Substitutions in an antibody Fv against a MazG-like protein

Our target is an NTP pyrophosphohydrolase MazG-like domain-containing protein.

Target sequence: MVDLQKQIDTWIKSHGGYWPPLSMLSAVLEELGELSKEINYVEGYKPRKENHLSHSIGEELADTVFALICIANHYQINLQEELRKVLKKYSNRDANRFT

Starting Fv, with each chain numbered sequentially: VH: QVQLVQSGAEVKKPGSSVKVSCKASGGTINNYAINWVRQAPGQGLEWMGGIFPLKDTKNYAQKFQGRVTITADKSTSTAYMELSSLRSEDTAVYYCARETIPLLGYDKYEVVWGQGTTVTVSS VL: QSVLTQPPSASGTPGQRVTISCSGSSSITGRYIFNWYQQLPGTAPKLLIYDNNKRPSGVPDRFSGSKSGTSASLAISGLQSEDEADYYCAASFKFATGMVFGGGIKLTVL

In silico complex, binder last:
């Protein structure tokens, strides 16, 4: 995770720097919409007889994660550490429920 | 309606600097992006950099890093671009452009351009 | 070698539909966003299309944009004599502020 955040930061800065955070958030919402469409096709709610598929779920997930990493980089947030905190939080809740 | 009014034409010697102004009339720059784009004679457009005045966030094209300084004065709604160590290949028309910063689906996207400022670099 | 390649010129007759192309080099990926600008002689550029296919307020609907992979197209239907201008595509990577312009294409209305 940290290496990916650094690689993306280098890429964005070589391309002029980040958008403002609210603009990046708006783009995250767009990526989630595209992911939803692809899941809809894969789960069979829409037929795949026409050649309209240009993306995979993996690609749409990667687009979404890329966008979230851009926001994290803008605020200088270490996502790996934040995810570790979340896992610790849920583990503590589960431990309390068994005693 | 907003208009971007740029400072007048300039003739400069190699090695000197130029500072071009860009004033928003009938509007503001505070919640917008201000971009600087140049066009050499008979050539295409080239992005130089920009600024988000609200938080004073500056972005520069790699080619111009170290030679260009972009600033803004929110109280006068005026942006500035200063290019240093001028060379003959810096002869161009310099444009400012005010670009909408979209928020979650409710802003109408617009780009408004200034009239351009001719900078001639000659001995 | 340009990141964005446009033919140097194009032509059409009044009332016809013209398509102007913009080809991205291998460094242009599917995450790039395309804008189109019109520049009349002696004037500043004007935004014509943004976000690949959207028109700003005040641009006639006879102008349309599209994107296919790493390339973009501007279509002008019902061609008029006042459409004679230079047309620039521009590409920016989504989430980044920098942009690159194509070399421009001079459209002549015969």
């Amino acid at each position: 995770m940290v290496d990916l955040q650094k690689q993306i930061d280098t890429w964005i800065k070589s391309h002029g720097g980040y958008w403002p955070p609210l603009s990046m958030l708006s783009a995250v919402l767009e990526e989630l919409g595209e992911l939803s469409k692809e899941i809809n096709y894969v789960e069979g709610y829409k037929p795949r007889k026409e050649n309209h598929l240009s993306h995979s779920i993996g690609e749409e997930l990667a687009d979404t994660v890329f966008a979230l990493i851009c926001i994290a980089n803008h605020y200088q947030i270490n996502l790996q550490e934040e995810l570790r905190k979340v896992l610790k939080k849920y583990s503590n809740r589960d431990a309390n429920r068994f005693t | 309606q907003v208009q971007l009014v740029q400072s007048g034409a300039e003739v400069k010697k190699p090695g000197s600097s130029v500072k071009v102004s860009c004033k928003a009339s009938g509007g503001t720059i505070n919640n917008y992006a201000i971009n600087w784009v140049r066009q050499a004679p008979g050539q295409g457009l080239e992005w130089m950099g920009g600024i988000f005045p609200l938080k004073d966030t500056k972005n520069y094209a790699q080619k111009f890093q170290g030679r260009v300084t972009i600033t803004a004065d929110k109280s006068t709604s005026t942006a500035y671009m200063e290019l240093s160590s001028l060379r003959s290949e810096d002869t161009a028309v310099y444009y400012c452009a005010r670009e909408t910063i979209p928020l979650l689906g409710y802003d109408k996207y617009e780009v408004v351009w200034g009239q351009g400022t001719t900078v001639t670099v000659s001995s | 070698q340009s990141v964005l390649t446009q033919p140097p010129s194009a032509s059409g007759t009044p009332g016809q539909r013209v398509t102007i192309s913009c080809s991205g080099s291998s460094s242009i990926t599917g995450r790039y966003i395309f804008n189109w600008y019109q520049q009349l002689p002696g004037t500043a550029p004007k935004l014509l299309i943004y976000d690949n296919n959207k028109r700003p307020s005040g641009v006639p609907d006879r102008f349309s944009g599209s994107k296919s992979g790493t390339s973009a197209s501007l279509a002008i239907s019902g061609l008029q004599s006042e459409d004679e201008a230079d047309y620039y595509c521009a590409a920016s990577f989504k989430f980044a502020t920098g942009m690159v312009f194509g070399g421009g294409i001079k459209l002549t209305v015969l």

Every structure and binding effect here is computed, and none has been measured.

Should the binder carry light F95E+A96H, its predicted affinity falls sharply. In CDR-L3, light F95 lies among target W19, M24, A27, F66, A67 and C70, while light A96 rests against target I12 and H15. The variant cannot be placed reliably on the target. Burying a carboxylate in that largely nonpolar pocket may be costly, as may the histidine next door, but this pair cannot separate the two effects.

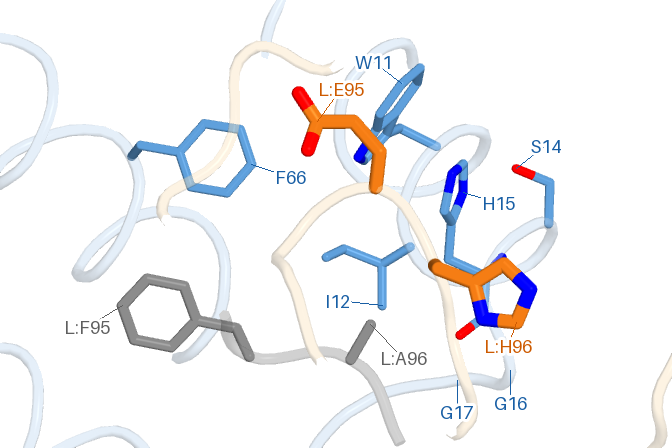
Light F95E+A96H is laid onto the earlier pose near target I12, H15 and F66, with old side chains gray, new ones orange and target residues blue. Dashes in these pictures mark polar contacts in a single prediction; a bond that most other predictions lack is treated as absent in the text.

In the heavy L104I variant, modelled binding is about as strong as in the parent sequence. Leucine and isoleucine at this CDR-H3 position both lean on target S26 and L29, so this helical surface seems indifferent to where the side chain branches. The leucine stays.

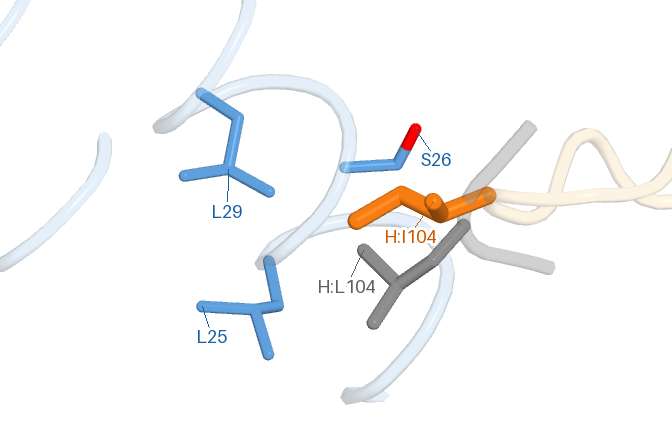
Heavy L104I is shown with target L25, S26 and L29.

With light K94D in place, predicted binding drops steeply. The lysine, in CDR-L3, runs along target W19 and A27 and forms salt bridges with target E30 and E31. Aspartate yields no dependable complex, plausibly because it brings a negative charge to an already acidic patch.

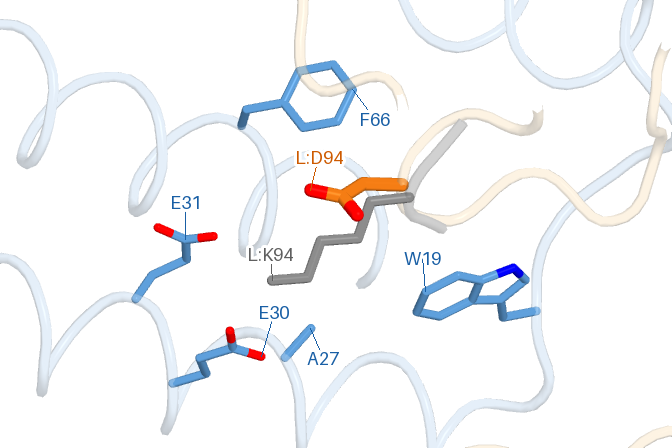
Light K94D is shown with target W19, A27, E30 and E31.

A quick look at light K94N: it seems to hurt predicted binding badly. Again, no trustworthy binding geometry emerges. Asparagine is neutral, so charge repulsion cannot be the whole story at this position. Both replacements give up lysine's positive charge and its long reach, and either could matter.

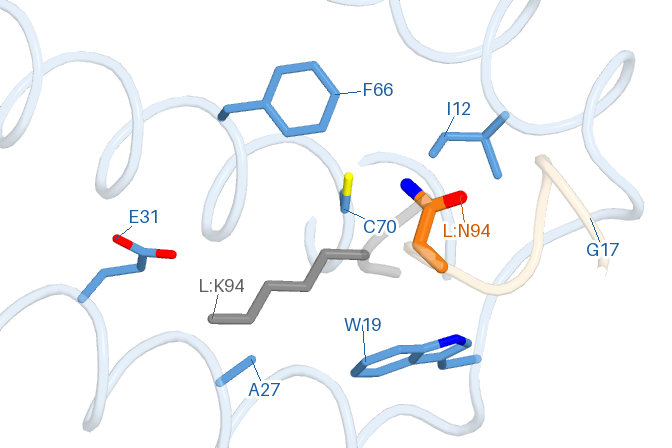
Light K94N is laid onto the earlier pose near target W19, A27 and E31.

For binding to the target, heavy I101G + light F93D is predicted to be strongly detrimental. In the parent sequence, heavy I101 in CDR-H3 touches target P20, and light F93 in CDR-L3 nestles against target W11, I12 and F66. The variant's placement is uncertain. Losing nonpolar contact is a likely cause, though we cannot divide the blame between the substitutions.

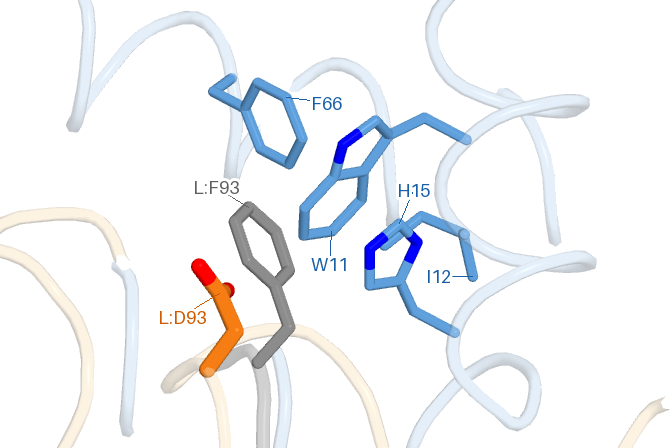
Light F93D is shown with target W11, I12, H15 and F66.

Once heavy L104H is made, the binder is expected to grip the target about as tightly as the parent sequence does. Histidine only grazes target S26 and gives up the leucine's contact with target L29, which suggests that this contact contributes little. We continue from the starting sequence.

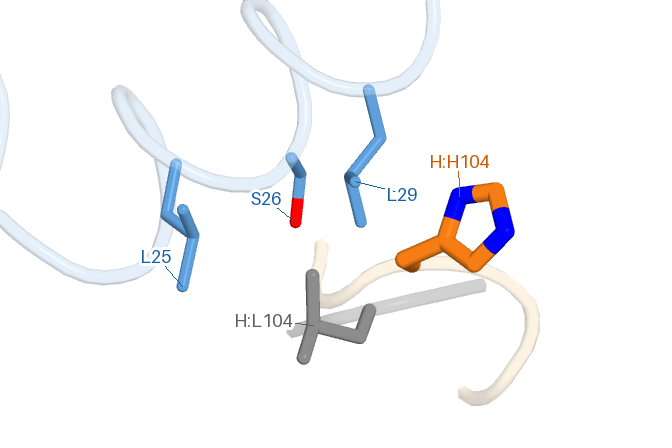
Heavy L104H is shown beside target L25, S26 and L29.

Should the binder carry light F95H, its predicted affinity rises. Histidine keeps a ring against target F66 and A67, and now touches and hydrogen bonds to target E31. The phenylalanine's contacts with target W19, M24, A27 and C70 disappear, including the backbone hydrogen bond.

The neighbours adjust too. Heavy F52 and P102 meet target W19, and light R31 gains a salt bridge to target E60, while light K94 loses its packing against target W19 and its bridge to target E30. A polar ring may better suit a pocket with an acidic rim, although these shifts could also contribute. This variant becomes the parent sequence.

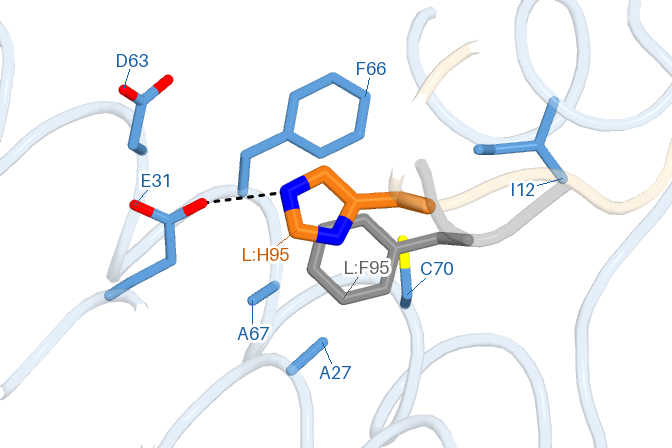
Light F95H is shown with target A27, E31, F66, A67 and C70.

In the heavy K55E+L103D variant, computed binding is stronger than in the parent sequence. Heavy K55, in CDR-H2, has no lasting contact with the target, whereas the glutamate settles against target P20. In CDR-H3, the aspartate touches target L22 as the leucine does. The added contact or the more negative charge might help, but neither substitution is tested alone. Both are carried forward.

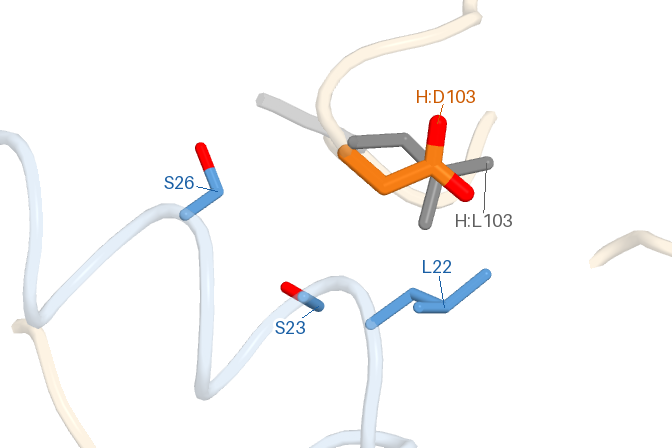
Heavy L103D is shown with target L22, S23 and S26.

With light S92R in place, predicted binding rises. The short serine in CDR-L3 makes no consistent contact, but arginine reaches target W19, and heavy N59 gains a hydrogen bond to the backbone of target Y18. Arginine's long chain and flat, charged tip generally pair well with a tryptophan ring, which may explain the gain. Light R92 joins the parent sequence.

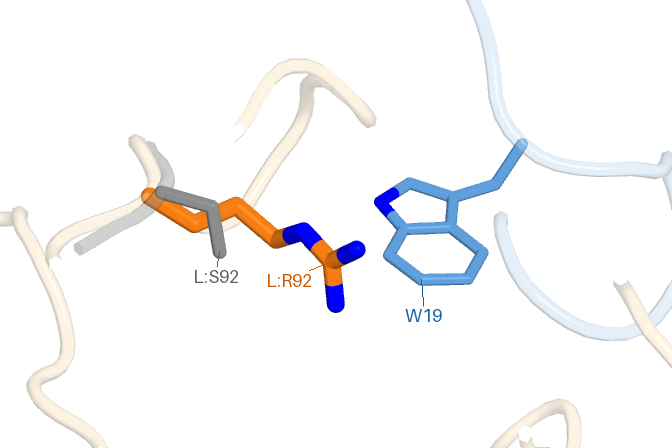
Light S92R is shown with target W19.

A quick look at heavy D103G: it seems neutral for predicted binding. In the current parent sequence, the aspartate lies against target L22 and S23. Glycine merely brushes target S26, and heavy L104 lets go of target L29. This stretch of CDR-H3 apparently bears little load, and the aspartate stays.

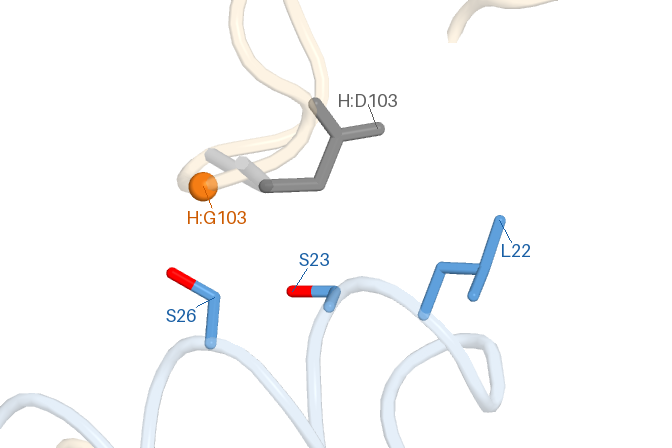
Heavy D103G is shown beside target L22, S23 and S26.

For binding to the target, light R92I is computed to be detrimental. Isoleucine scarcely reaches target W19, and heavy D103 loses touch with target S23. Salt bridges appear from light R31 to target E31 and from light K94 to target E30, but they evidently do not compensate. Taken with serine, this suggests that the position needs enough length to lie against the tryptophan.

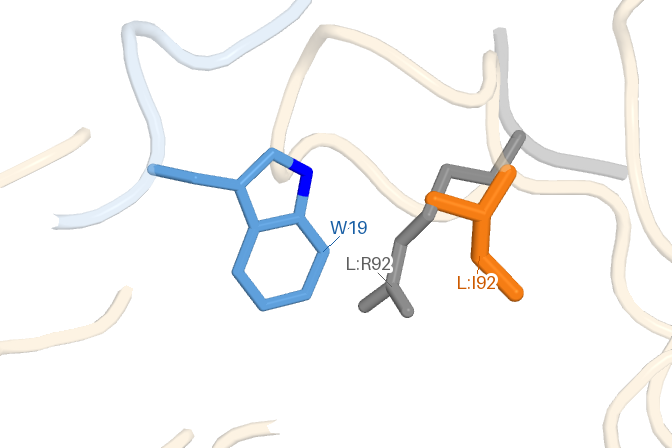
Light R92I is shown with target W19.

Once light A96H is made, the binder is predicted to grip the target far more loosely than the parent sequence does. The alanine touches target H15 and hydrogen bonds through its backbone to target W19. Histidine keeps both interactions, reaches target W11 and I12, and hydrogen bonds to the backbone of target H15, while heavy I101 meets target W19. These contacts do not explain the loss. One possibility is that a rigid, polar ring is costly to bury here.

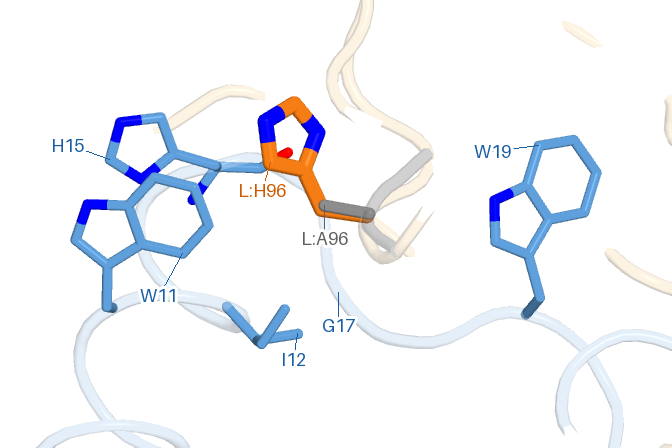
Light A96H is shown with target W11, I12, H15 and W19.

Should the binder carry light T97Y, its predicted affinity holds steady. This CDR-L3 residue keeps its main-chain hydrogen bond with target G17 and its contact with target W19. The threonine's bond to the backbone of target G16 goes, as do the hydrogen bonds from heavy N59 to target G16 and Y18. A new contact between heavy I101 and target W19 may offset some of that. The parent sequence keeps threonine.

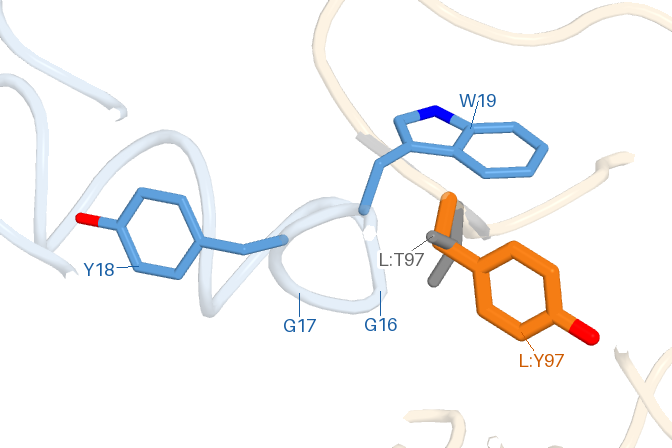
Light T97Y is shown with target G16, G17, Y18 and W19.

In the light T97Y+G98N variant, modelled binding is far weaker than in the parent sequence. The tyrosine behaves as before, with the same losses at heavy N59. Since it is tolerated alone, suspicion falls on the asparagine, at least in this combination. That residue keeps the glycine's main-chain bond with target H15 and also presses against it, so the contacts offer no clear cause. Perhaps CDR-L3 needs glycine's small size or backbone freedom here.

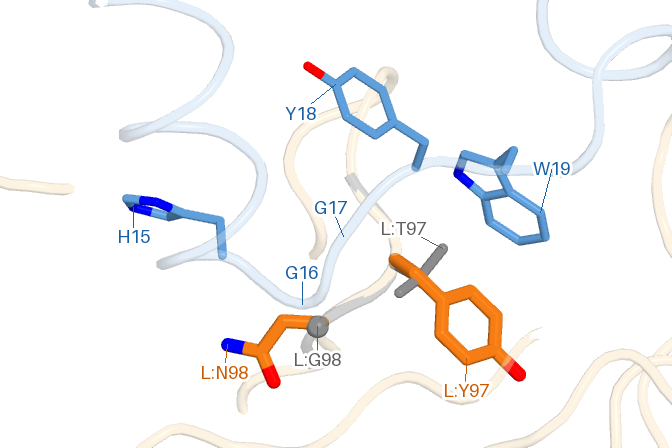
Light T97Y+G98N is shown along the target stretch from H15 to W19.

With light A96L in place, predicted binding stays level. Leucine preserves the alanine's interactions and extends to target W11 and I12. Elsewhere, heavy E99 and I101 meet target W19, heavy N59 leaves target G16, and light R31 trades target E60 for E31. Because leucine fits, bulk alone is unlikely to explain the histidine result, and polarity or shape is more plausible. The alanine stays.

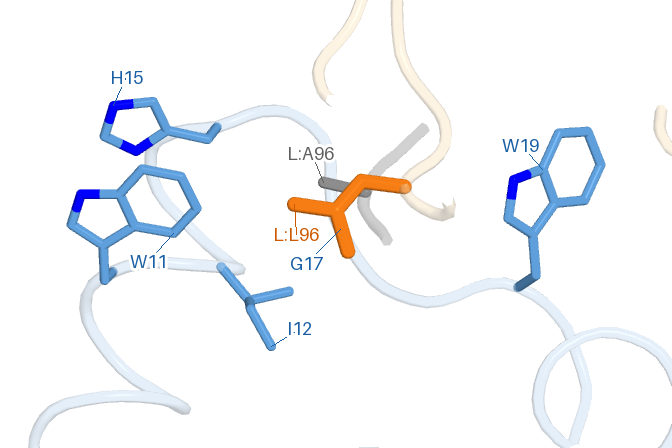
Light A96L is shown beside target W11, I12, H15 and W19.

A quick look at light R31K: it seems to leave predicted binding about the same. The arginine, in CDR-L1, forms salt bridges with target E60 and D63. Lysine pairs with target E31, E34 and D63, and light K94 regains target E30. This broad acidic surface appears to accept either positive side chain, and arginine is retained.

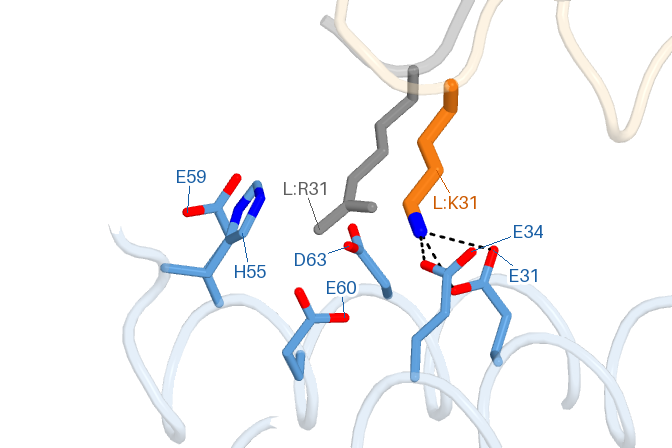
Light R31K is shown with target E31, E34, E60 and D63.

For binding to the target, heavy F52A + light G98R is predicted to be highly detrimental. In CDR-H2, the phenylalanine covers target W19 and P20, whereas alanine only skims the proline. The arginine keeps the main-chain bond with target H15 and adds bulk against it, while heavy N59 loses its hydrogen bond to target G16. The missing ring, the replaced glycine or both could be responsible.

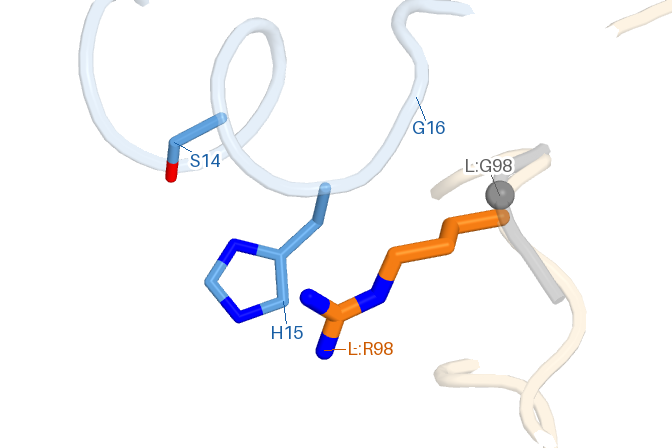
Light G98R is shown with target S14, H15 and G16.

The best design in the series therefore carries heavy K55E+L103D and light S92R+F95H. Its predicted binding is far better than that of the starting Fv, and its interface is modelled with confidence.

Final sequence: VH: QVQLVQSGAEVKKPGSSVKVSCKASGGTINNYAINWVRQAPGQGLEWMGGIFPLEDTKNYAQKFQGRVTITADKSTSTAYMELSSLRSEDTAVYYCARETIPDLGYDKYEVVWGQGTTVTVSS VL: QSVLTQPPSASGTPGQRVTISCSGSSSITGRYIFNWYQQLPGTAPKLLIYDNNKRPSGVPDRFSGSKSGTSASLAISGLQSEDEADYYCAARFKHATGMVFGGGIKLTVL

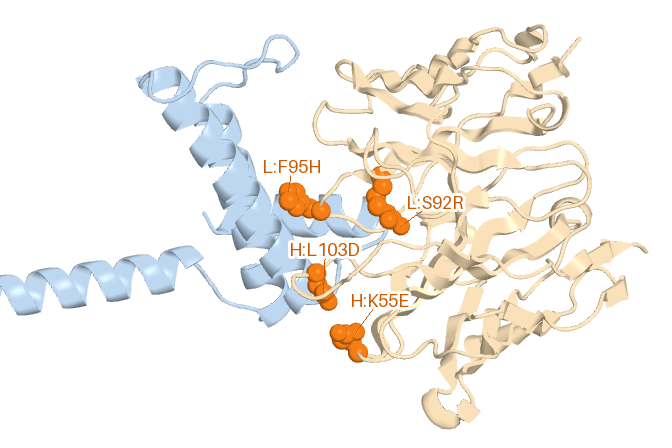
The whole final complex shows the target in pale blue, the binder in pale orange and the side chains that differ from the start as orange spheres.

So what does this target want from a binder? The predictions favor an interface centred on CDR-L3, whose backbone hydrogen bonds to target H15, G17 and W19. They favor a long side chain, arginine, at light 92 against target W19, lysine at light 94 by target E31, and histidine over phenylalanine at light 95, where target E31 borders F66 and A67. Light 96 takes a nonpolar alanine or leucine, and light 98 seems best left as glycine. The rings of light F93 and heavy F52 look worth keeping, although each is replaced only alongside another substitution. Heavy E55 and D103 are favored as a pair, with glycine serving about as well at heavy 103.

There is also latitude at heavy 104, at light 97 between threonine and tyrosine, and at light 31 between arginine and lysine. What the predictions advise against is a shorter side chain at light 92, a short neutral or acidic one at light 94, histidine at light 96 and, more tentatively, added bulk at light 98 or an acid in place of the rings at light 93 and 95.